The target was a phage protein with this sequence: MSVINVTMEELHEKLSKCIAGERLLIDQDGNRFSARIQHVGMTGVKVIPETDIKNSTHEPGDVEGTTVPYEDIWELEVKGVVYSRLFDKA

The starting design was a minibinder of 78 residues in three helices: SAAEREREFRRLMEAVRRRLEQIKAAPGDPALFRRLKAEIMANLKGLVDLVLESGSEEWRDEVLALYREARRVFRAFQ

Backbone model:
């Protein structure tokens, strides 16, 4: 399995092609979790962690997302493709 | 010096390998897993710095292979 190395700009470009609600697996500074895209920003991606979705009462619009800065992301998996910032974080 | 850089590179590579073996040897200990993962990630940061300072494609390939192995171990043993 190959890991595609990306810069922050390239990660933004890849995520910009995704739709809202798409599932991400994120490694944010060593903390791995799954989440759904709410909004792809220039310097980070706003996501709703899947545990928050499971625990919400019933209204998707009532779940406030959290922004994950691209600079915090070690690795991100979307649509079965793994993007790594290992060589960009140095 | 280049010799000092190579010694540190080999030391960090081995430190990561040892910690990966520790994870595999003690499944079911979440506190140990989290500590070892954090130490591995810190060592990987140091290895990346050495790769970039050296410009070595060989070291780059070694670090990428080790990172891929670490990912497999983390997913299997978390």
């Amino acid at each position: 399995m190959s890991v595609i190395n990306v810069t922050m700009e390239e990660l933004h470009e890849k995520l910009s092609k995704c739709i809202a609600g798409e599932r991400l697996l994120i490694d944010q500074d060593g903390n791995r979790f799954s989440a759904r895209i709410q909004h792809v920003g220039m310097t980070g991606v706003k996501v709703i962690p899947e545990t928050d979705i499971k625990n919400s009462t019933h209204e998707p619009g009532d779940v406030e997302g959290t922004t994950v800065p691209y600079e915090d992301i070690w690795e991100l998996e979307v649509k079965g493709v793994v993007y790594s910032r290992l060589f960009d974080k140095a | 010096s280049a010799a000092e850089r190579e010694r540190e590179f080999r030391r960090l590579m081995e430190a990561v390998r040892r910690r990966l073996e520790q994870i595999k040897a003690a499944p079911g200990d979440p506190a140990l897993f989290r500590r070892l993962k954090a130490e591995i990630m810190a060592n990987l940061k140091g290895l990346v710095d050495l790769v970039l300072e050296s410009g070595s494609e060989e070291w780059r390939d070694e670090v990428l292979a080790l990172y891929r192995e670490a990912r497999r171990v983390f997913r299997a043993f978390q």

The site on the target spanned strand residues, including Val3, Asp27, Asn31, Arg32, Trp74 and Glu75, a loop at Asp29 and Gly30, and a helical stretch holding Leu86, Phe87 and Lys89, followed by Ala90. All structures and binding outcomes described here were predicted by computer, not measured.

The first candidate, V63Y+R71I, changed the binder's third helix. The starting design had no reliable pose, so neither old residue had known partners. Against the target, this form was predicted to perform worse than the start, which remained the working design. It also failed to dock convincingly, leaving no contacts to explain the decline.

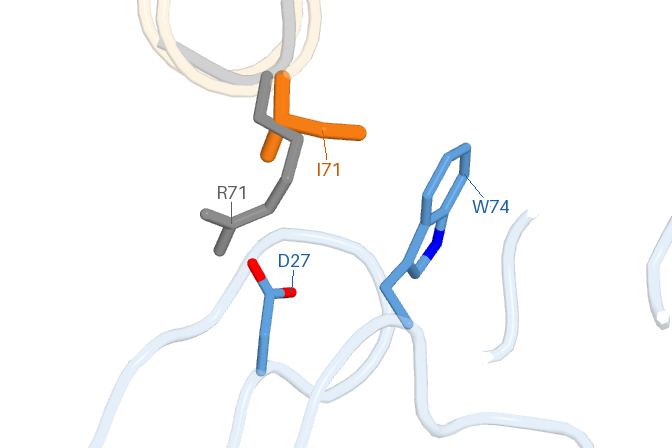
R71I near target Asp27 and Trp74, with the old side chain in gray, the new one in orange and target residues in blue. Only one of the repeated predictions is pictured each time, with dashes for its possible hydrogen bonds; only those that persist from model to model count as bonds in the text.

R75Y replaced an arginine near the end of the same helix, again without known partners. Introducing it was predicted to raise binding greatly, and it became the working design. Tyr75 lay against target Arg32 and hydrogen-bonded to target Glu75. Removing a positive charge near Arg32 and supplying a ring for it to rest on probably helped the binder settle.

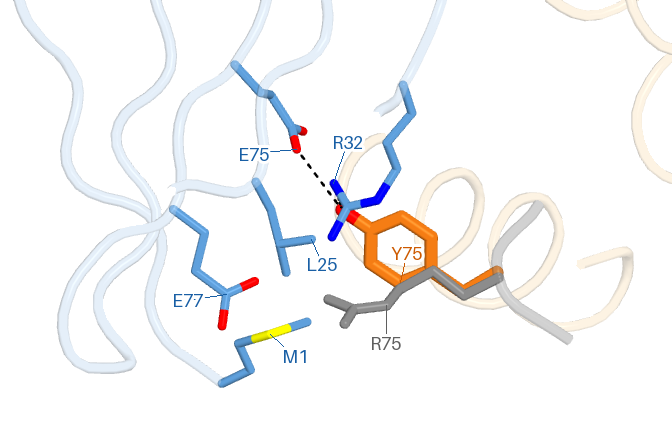
R75Y with target Arg32, Glu75 and their neighbors.

In R18Q+R71M, binder Arg18 on the first helix had no lasting partner, while Arg71 touched target Val3, Glu75 and Val82 and formed a salt bridge with Glu75. This variant performed far worse than the working design in the prediction. Gln18 stayed clear of the target, and Met71 moved to Arg32. The binder shifted toward Phe87, losing its Lys37 salt bridge to Asp27 and its Tyr67 contacts with Ser84. The broken charge pairs were a plausible cause.

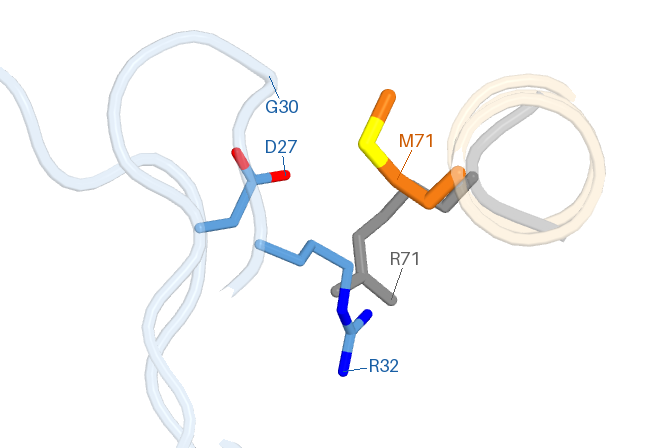
R71M with target Asp27, Gly30 and Arg32.

D49A+R71M+Y75Q removed the salt bridge from binder Asp49, on the second helix, to target Lys89, along with the Arg71 and Tyr75 contacts just described. If tested, it would be expected to come out ahead, and it became the working design. Ala49 grazed Ala90, Met71 rested on Gly30, and Gln75 had no regular partner. In a shifted pose, binder Met41 reached Asp29 and Gly30, and Leu44 reached Trp74. This new packing may have outweighed the lost polar bonds. R71M had now appeared in both a loss and a gain, so its effect seemed to depend on context.

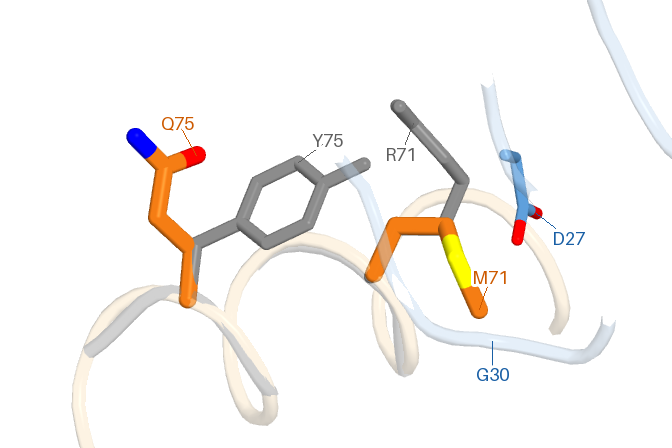
R71M and Y75Q with target Asp27 and Gly30.

L44M+Y67V+F74T altered binder Leu44, which touched target Trp74, and binder Phe74, which covered Gly30. It also replaced Tyr67, which hydrogen-bonded to Asp27 and leaned on the target's Trp74, Glu75 and Leu86. This form was predicted to perform far worse than the working design. No reliable pose remained, possibly because small branched side chains could not fill the space left by the aromatic rings.

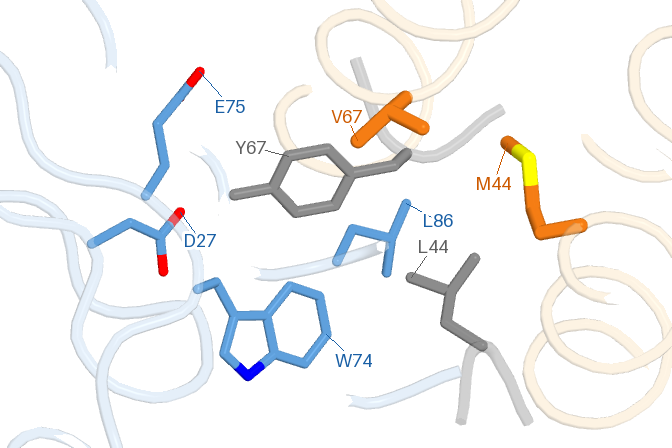
Y67V and L44M with target Asp27, Trp74, Glu75 and Leu86.

In L52N+L64V, binder Leu52 had only brushed target Phe87 and Ala90, while Leu64 sat against Leu86. Introducing the pair was predicted to raise binding, and it became the working design. Asn52 hydrogen-bonded to the backbone of Phe87, and both Val64 and the unchanged Val63 met its ring. A shorter side chain at 64 may have let the third helix close around Phe87, although neither swap was tried alone.

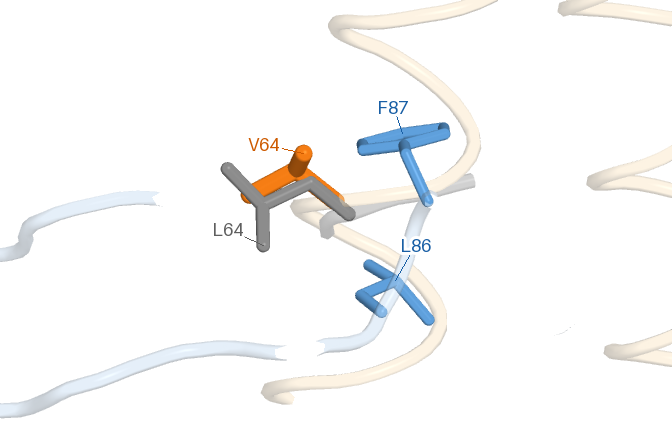
L64V with target Leu86 and Phe87.

R5Q+L44I+E62Q combined swaps at binder Arg5 and Glu62, both clear of the interface, with one at Leu44 against target Trp74. The variant performed on par with the working design in the prediction and was not kept. Ile44 still met Trp74, and the glutamines found no partners. The Asn52 hydrogen bond disappeared, suggesting that it was not essential.

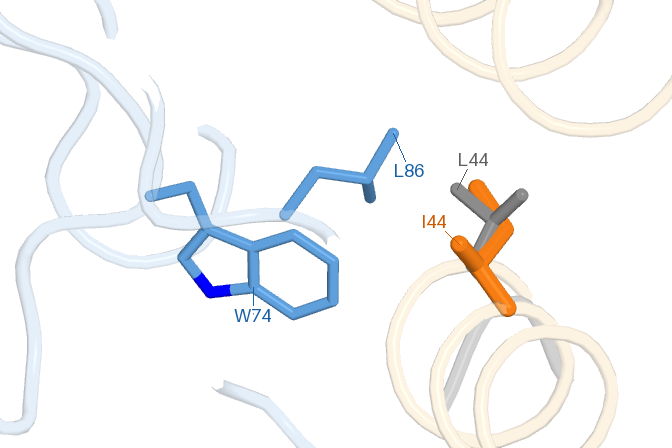
L44I with target Trp74 and Leu86.

S54T+E62Q changed residues on the binder's second and third helices that did not engage the target. If tested, it would be expected to come out level, so the working design stood. Neither new side chain engaged the target either, which probably explained the tolerance.

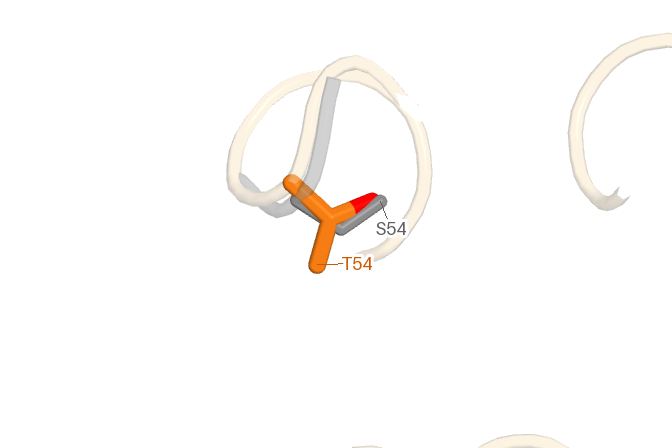
S54T, with no target residue close enough to draw.

R5Q+P30T replaced binder Arg5 and the second helix's Pro30, neither of which held a lasting contact. This form was predicted to perform on a par with the working design and was set aside. The new residues remained off the interface. Binder Lys45 parted from target Lys89, but separating those like charges brought no evident benefit.

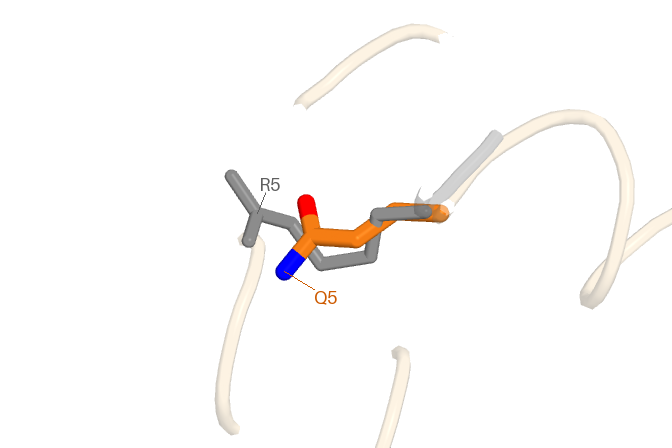
R5Q, with no target residue within drawing range.

V63R+V64T+Y67W replaced the binder valines resting on target Phe87 and the tyrosine that linked Asp27 with Trp74, Glu75 and Leu86. Introducing it was predicted to lower binding sharply. The binder no longer had a credible placement. Charged and polar groups probably suited the Phe87 ring poorly, and tryptophan was bulkier than tyrosine and lacked its hydroxyl, but these effects could not be separated.

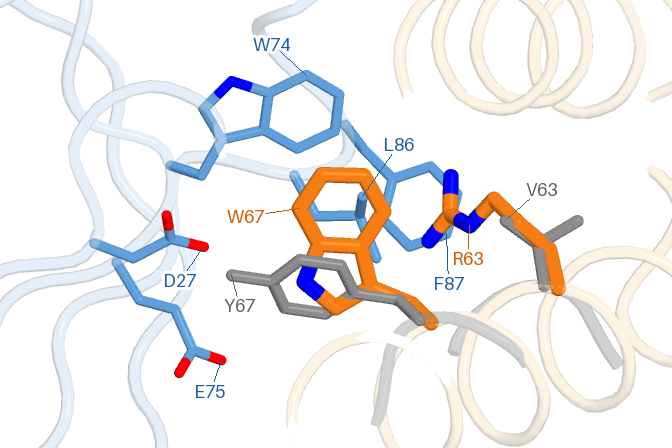
Y67W and V63R with target Asp27, Trp74, Glu75, Leu86 and Phe87.

R7A+S54T+L66I made a swap in each binder helix, all at positions without regular target partners. The variant was predicted to perform on par with the working design, which stayed in place. The replacements made no lasting contacts, so the interface apparently had little to respond to.

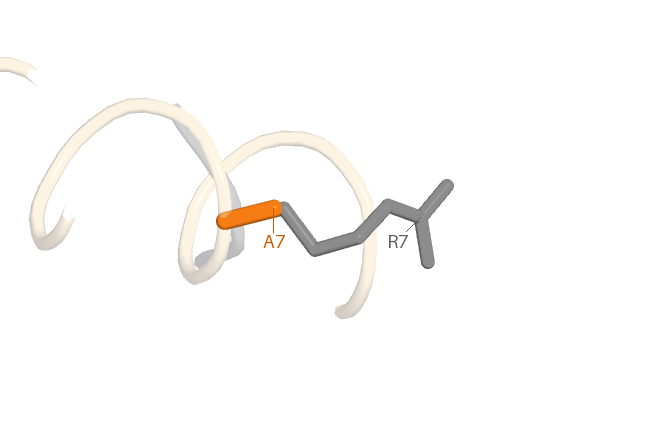
R7A, with no target residue near enough to show.

L44I on its own changed the branching of a binder side chain that touched target Trp74. If tested, it would be expected to finish level with the working design, and it was not carried forward. Ile44 kept the contact, suggesting that the indole ring accepted either aliphatic shape.

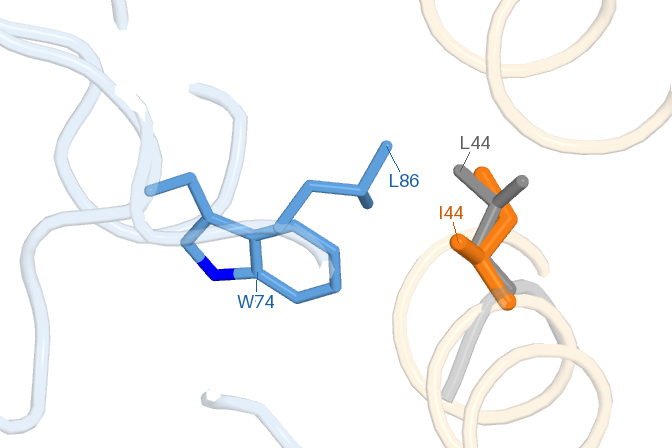
L44I beside target Trp74 and Leu86.

V48F+V51M+V64L enlarged the binder's valines around target Phe87. Each had touched that ring, and Val48 also met Leu86 and Ala90. This form was predicted to perform far worse than the working design. In a different pose, Phe48 touched Val3 and Phe87, Met51 lost the target, and Leu64 moved to Met1 and Val3. Leucine had been workable at 64 earlier, so the likely problem was the combined bulk crowding the space for Phe87.

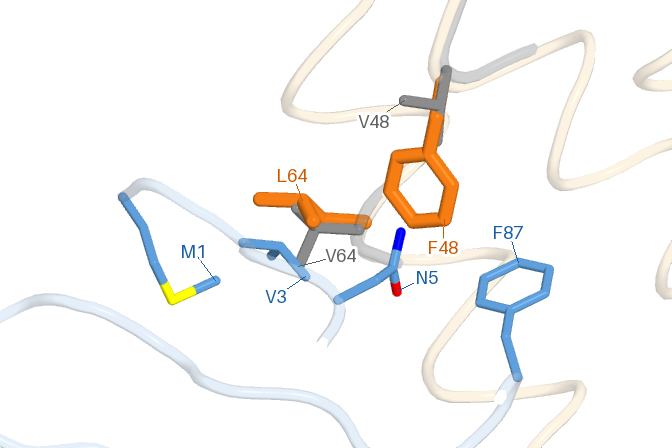
V48F and V64L with target Met1, Val3, Asn5 and Phe87.

R5Q+S54T paired swaps at binder positions on the first and second helices, both away from the target. Introducing them was predicted to leave binding intact, and the working design was unchanged. Gln5 and Thr54 made no steady contacts, consistent with their earlier appearances.

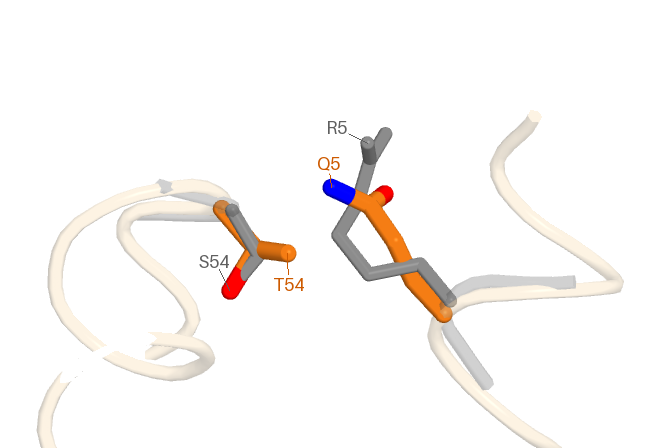
R5Q and S54T, with no target residue close enough to draw.

In R60E+V64W+Q75D, binder Arg60 and Val64 had both touched target Phe87, while Gln75 just reached Arg32. The variant performed worse than the working design in the prediction. Yet Glu60 still met Phe87, Trp64 spread over Val3, Ser84, Leu86 and Phe87, and Asp75 formed a salt bridge with Arg32. Binder Phe74 did leave Gly30, perhaps displaced by the added bulk, but the contacts did not clearly explain the decline.

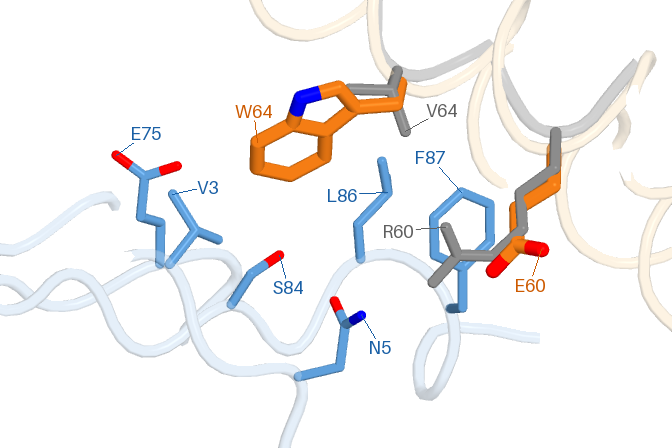
V64W and R60E with target Val3, Ser84, Leu86, Phe87 and nearby residues.

K37Y replaced a lysine on the binder's second helix that lay on target Gly30 and hydrogen-bonded to its backbone and to Asn31. If tested, it would be expected to come out far behind the working design. Tyr37 kept the Gly30 contacts, lost Asn31, touched Asp29 and hydrogen-bonded to Asp27, while binder Tyr67 gained bonds to Glu75 and Ser84. However, binder Met41 left the loop and Leu44 left Trp74. The rigid ring probably disrupted that packing, and the swap also removed a positive charge beside an acidic patch.

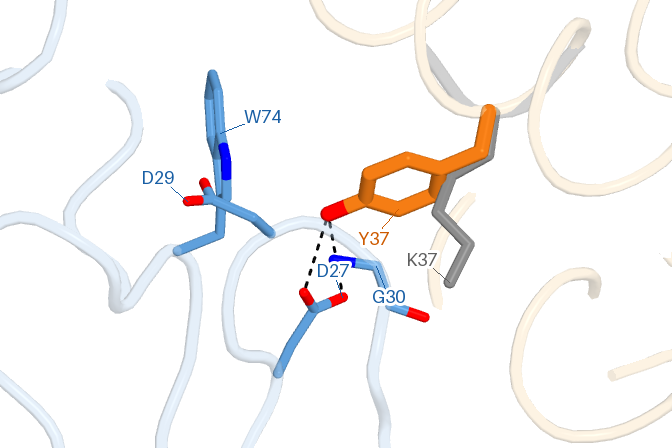
K37Y with target Asp27, Asp29, Gly30 and Trp74.

M41S+R60D changed binder Met41, which spanned target Asp29, Gly30 and Trp74, and Arg60, which lay against Phe87. This form was predicted to perform far worse than the working design. It had no dependable pose, plausibly because both short polar replacements gave up the reach and nonpolar surface of the originals.

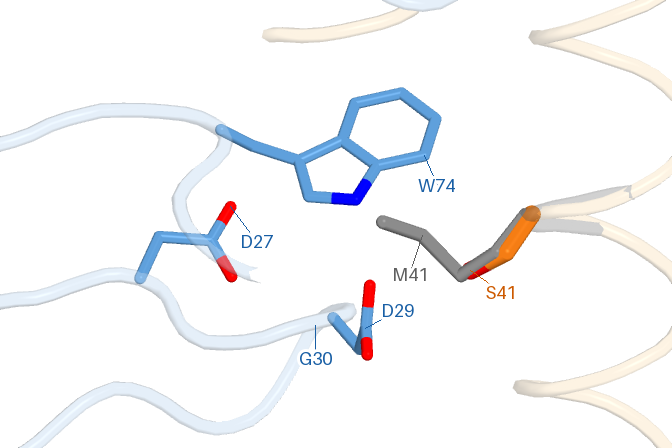
M41S with target Asp27, Asp29, Gly30 and Trp74.

N52F+R60K+F74Y replaced binder Asn52, bonded to the backbone of target Phe87, along with Arg60 on that residue's ring and Phe74 on Gly30. Introducing it was predicted to lower binding greatly. No convincing complex formed. Since the Asn52 bond had been lost harmlessly before, crowding by Phe52 seemed a likelier cause than the missing bond, though the other swaps could have contributed.

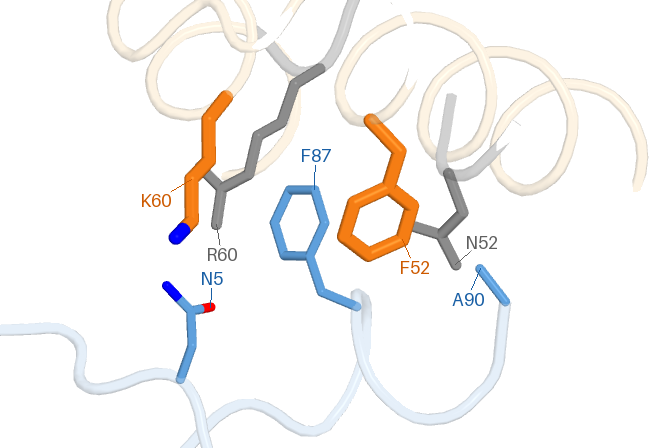
N52F and R60K with target Asn5, Phe87 and Ala90.

M41D+K45N+Y67Q changed binder residues that all touched target Trp74. Met41 also covered the loop, Lys45 lay near Lys89, and Tyr67 reached Asp27, Glu75 and Leu86. The variant was predicted to perform far worse than the working design. Its pose could not be established. The smaller polar side chains probably uncovered Trp74, and Asp41 may have been repelled by target Asp29.

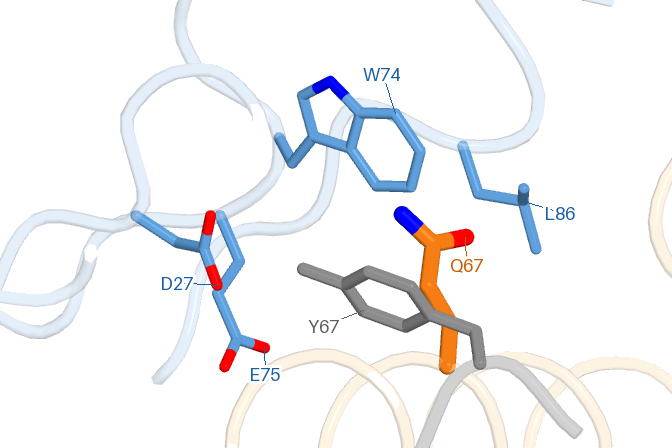
Y67Q with target Asp27, Trp74, Glu75 and Leu86.

The best design overall was the one reached with L52N+L64V, which differed from the start by D49A+L52N+L64V+R71M+R75Q. It had a confidently modelled interface and was predicted to bind far better than the starting design.

Its sequence was: SAAEREREFRRLMEAVRRRLEQIKAAPGDPALFRRLKAEIMANLKGLVALVNESGSEEWRDEVVALYREAMRVFQAFQ

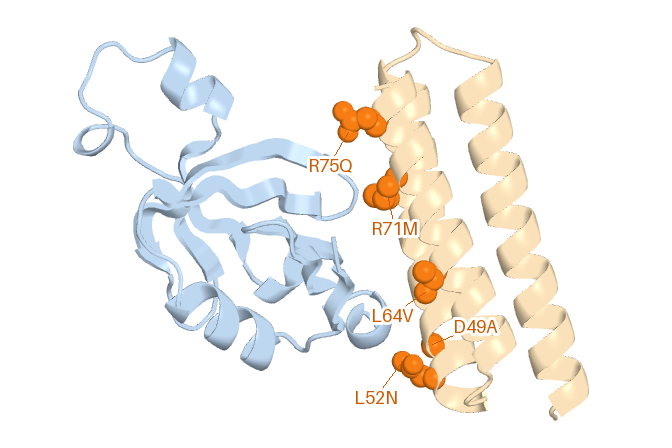
The final complex, with the target in pale blue, the binder in pale orange and side chains that differ from the start as orange spheres.

The predictions favored a binder whose second and third helices covered both target Phe87 and the region from Trp74 to the Gly30 loop. Around Phe87, they favored compact hydrophobic side chains at binder positions 48, 51, 63 and 64, edged by Arg60 and Asn52. Against Trp74, they favored Met41, leucine or isoleucine at 44, the long Lys45 side chain, and Tyr67, whose hydroxyl also reached Asp27. Binder Lys37 and Phe74 held the loop, Met71 rested on target Arg32, and Arg68 paired with target Glu75.

The clearest swap to avoid was K37Y, which was predicted to be very costly on its own. Combinations that added bulk or charge around Phe87, put short polar residues at 41 or replaced Tyr67 also fared poorly, though individual blame remained uncertain. Swaps at binder positions 5, 7, 30, 54, 62 and 66 made little difference. Extra hydrogen bonds and salt bridges did not ensure improvement, and the predictions favored preserving the packing across the whole site.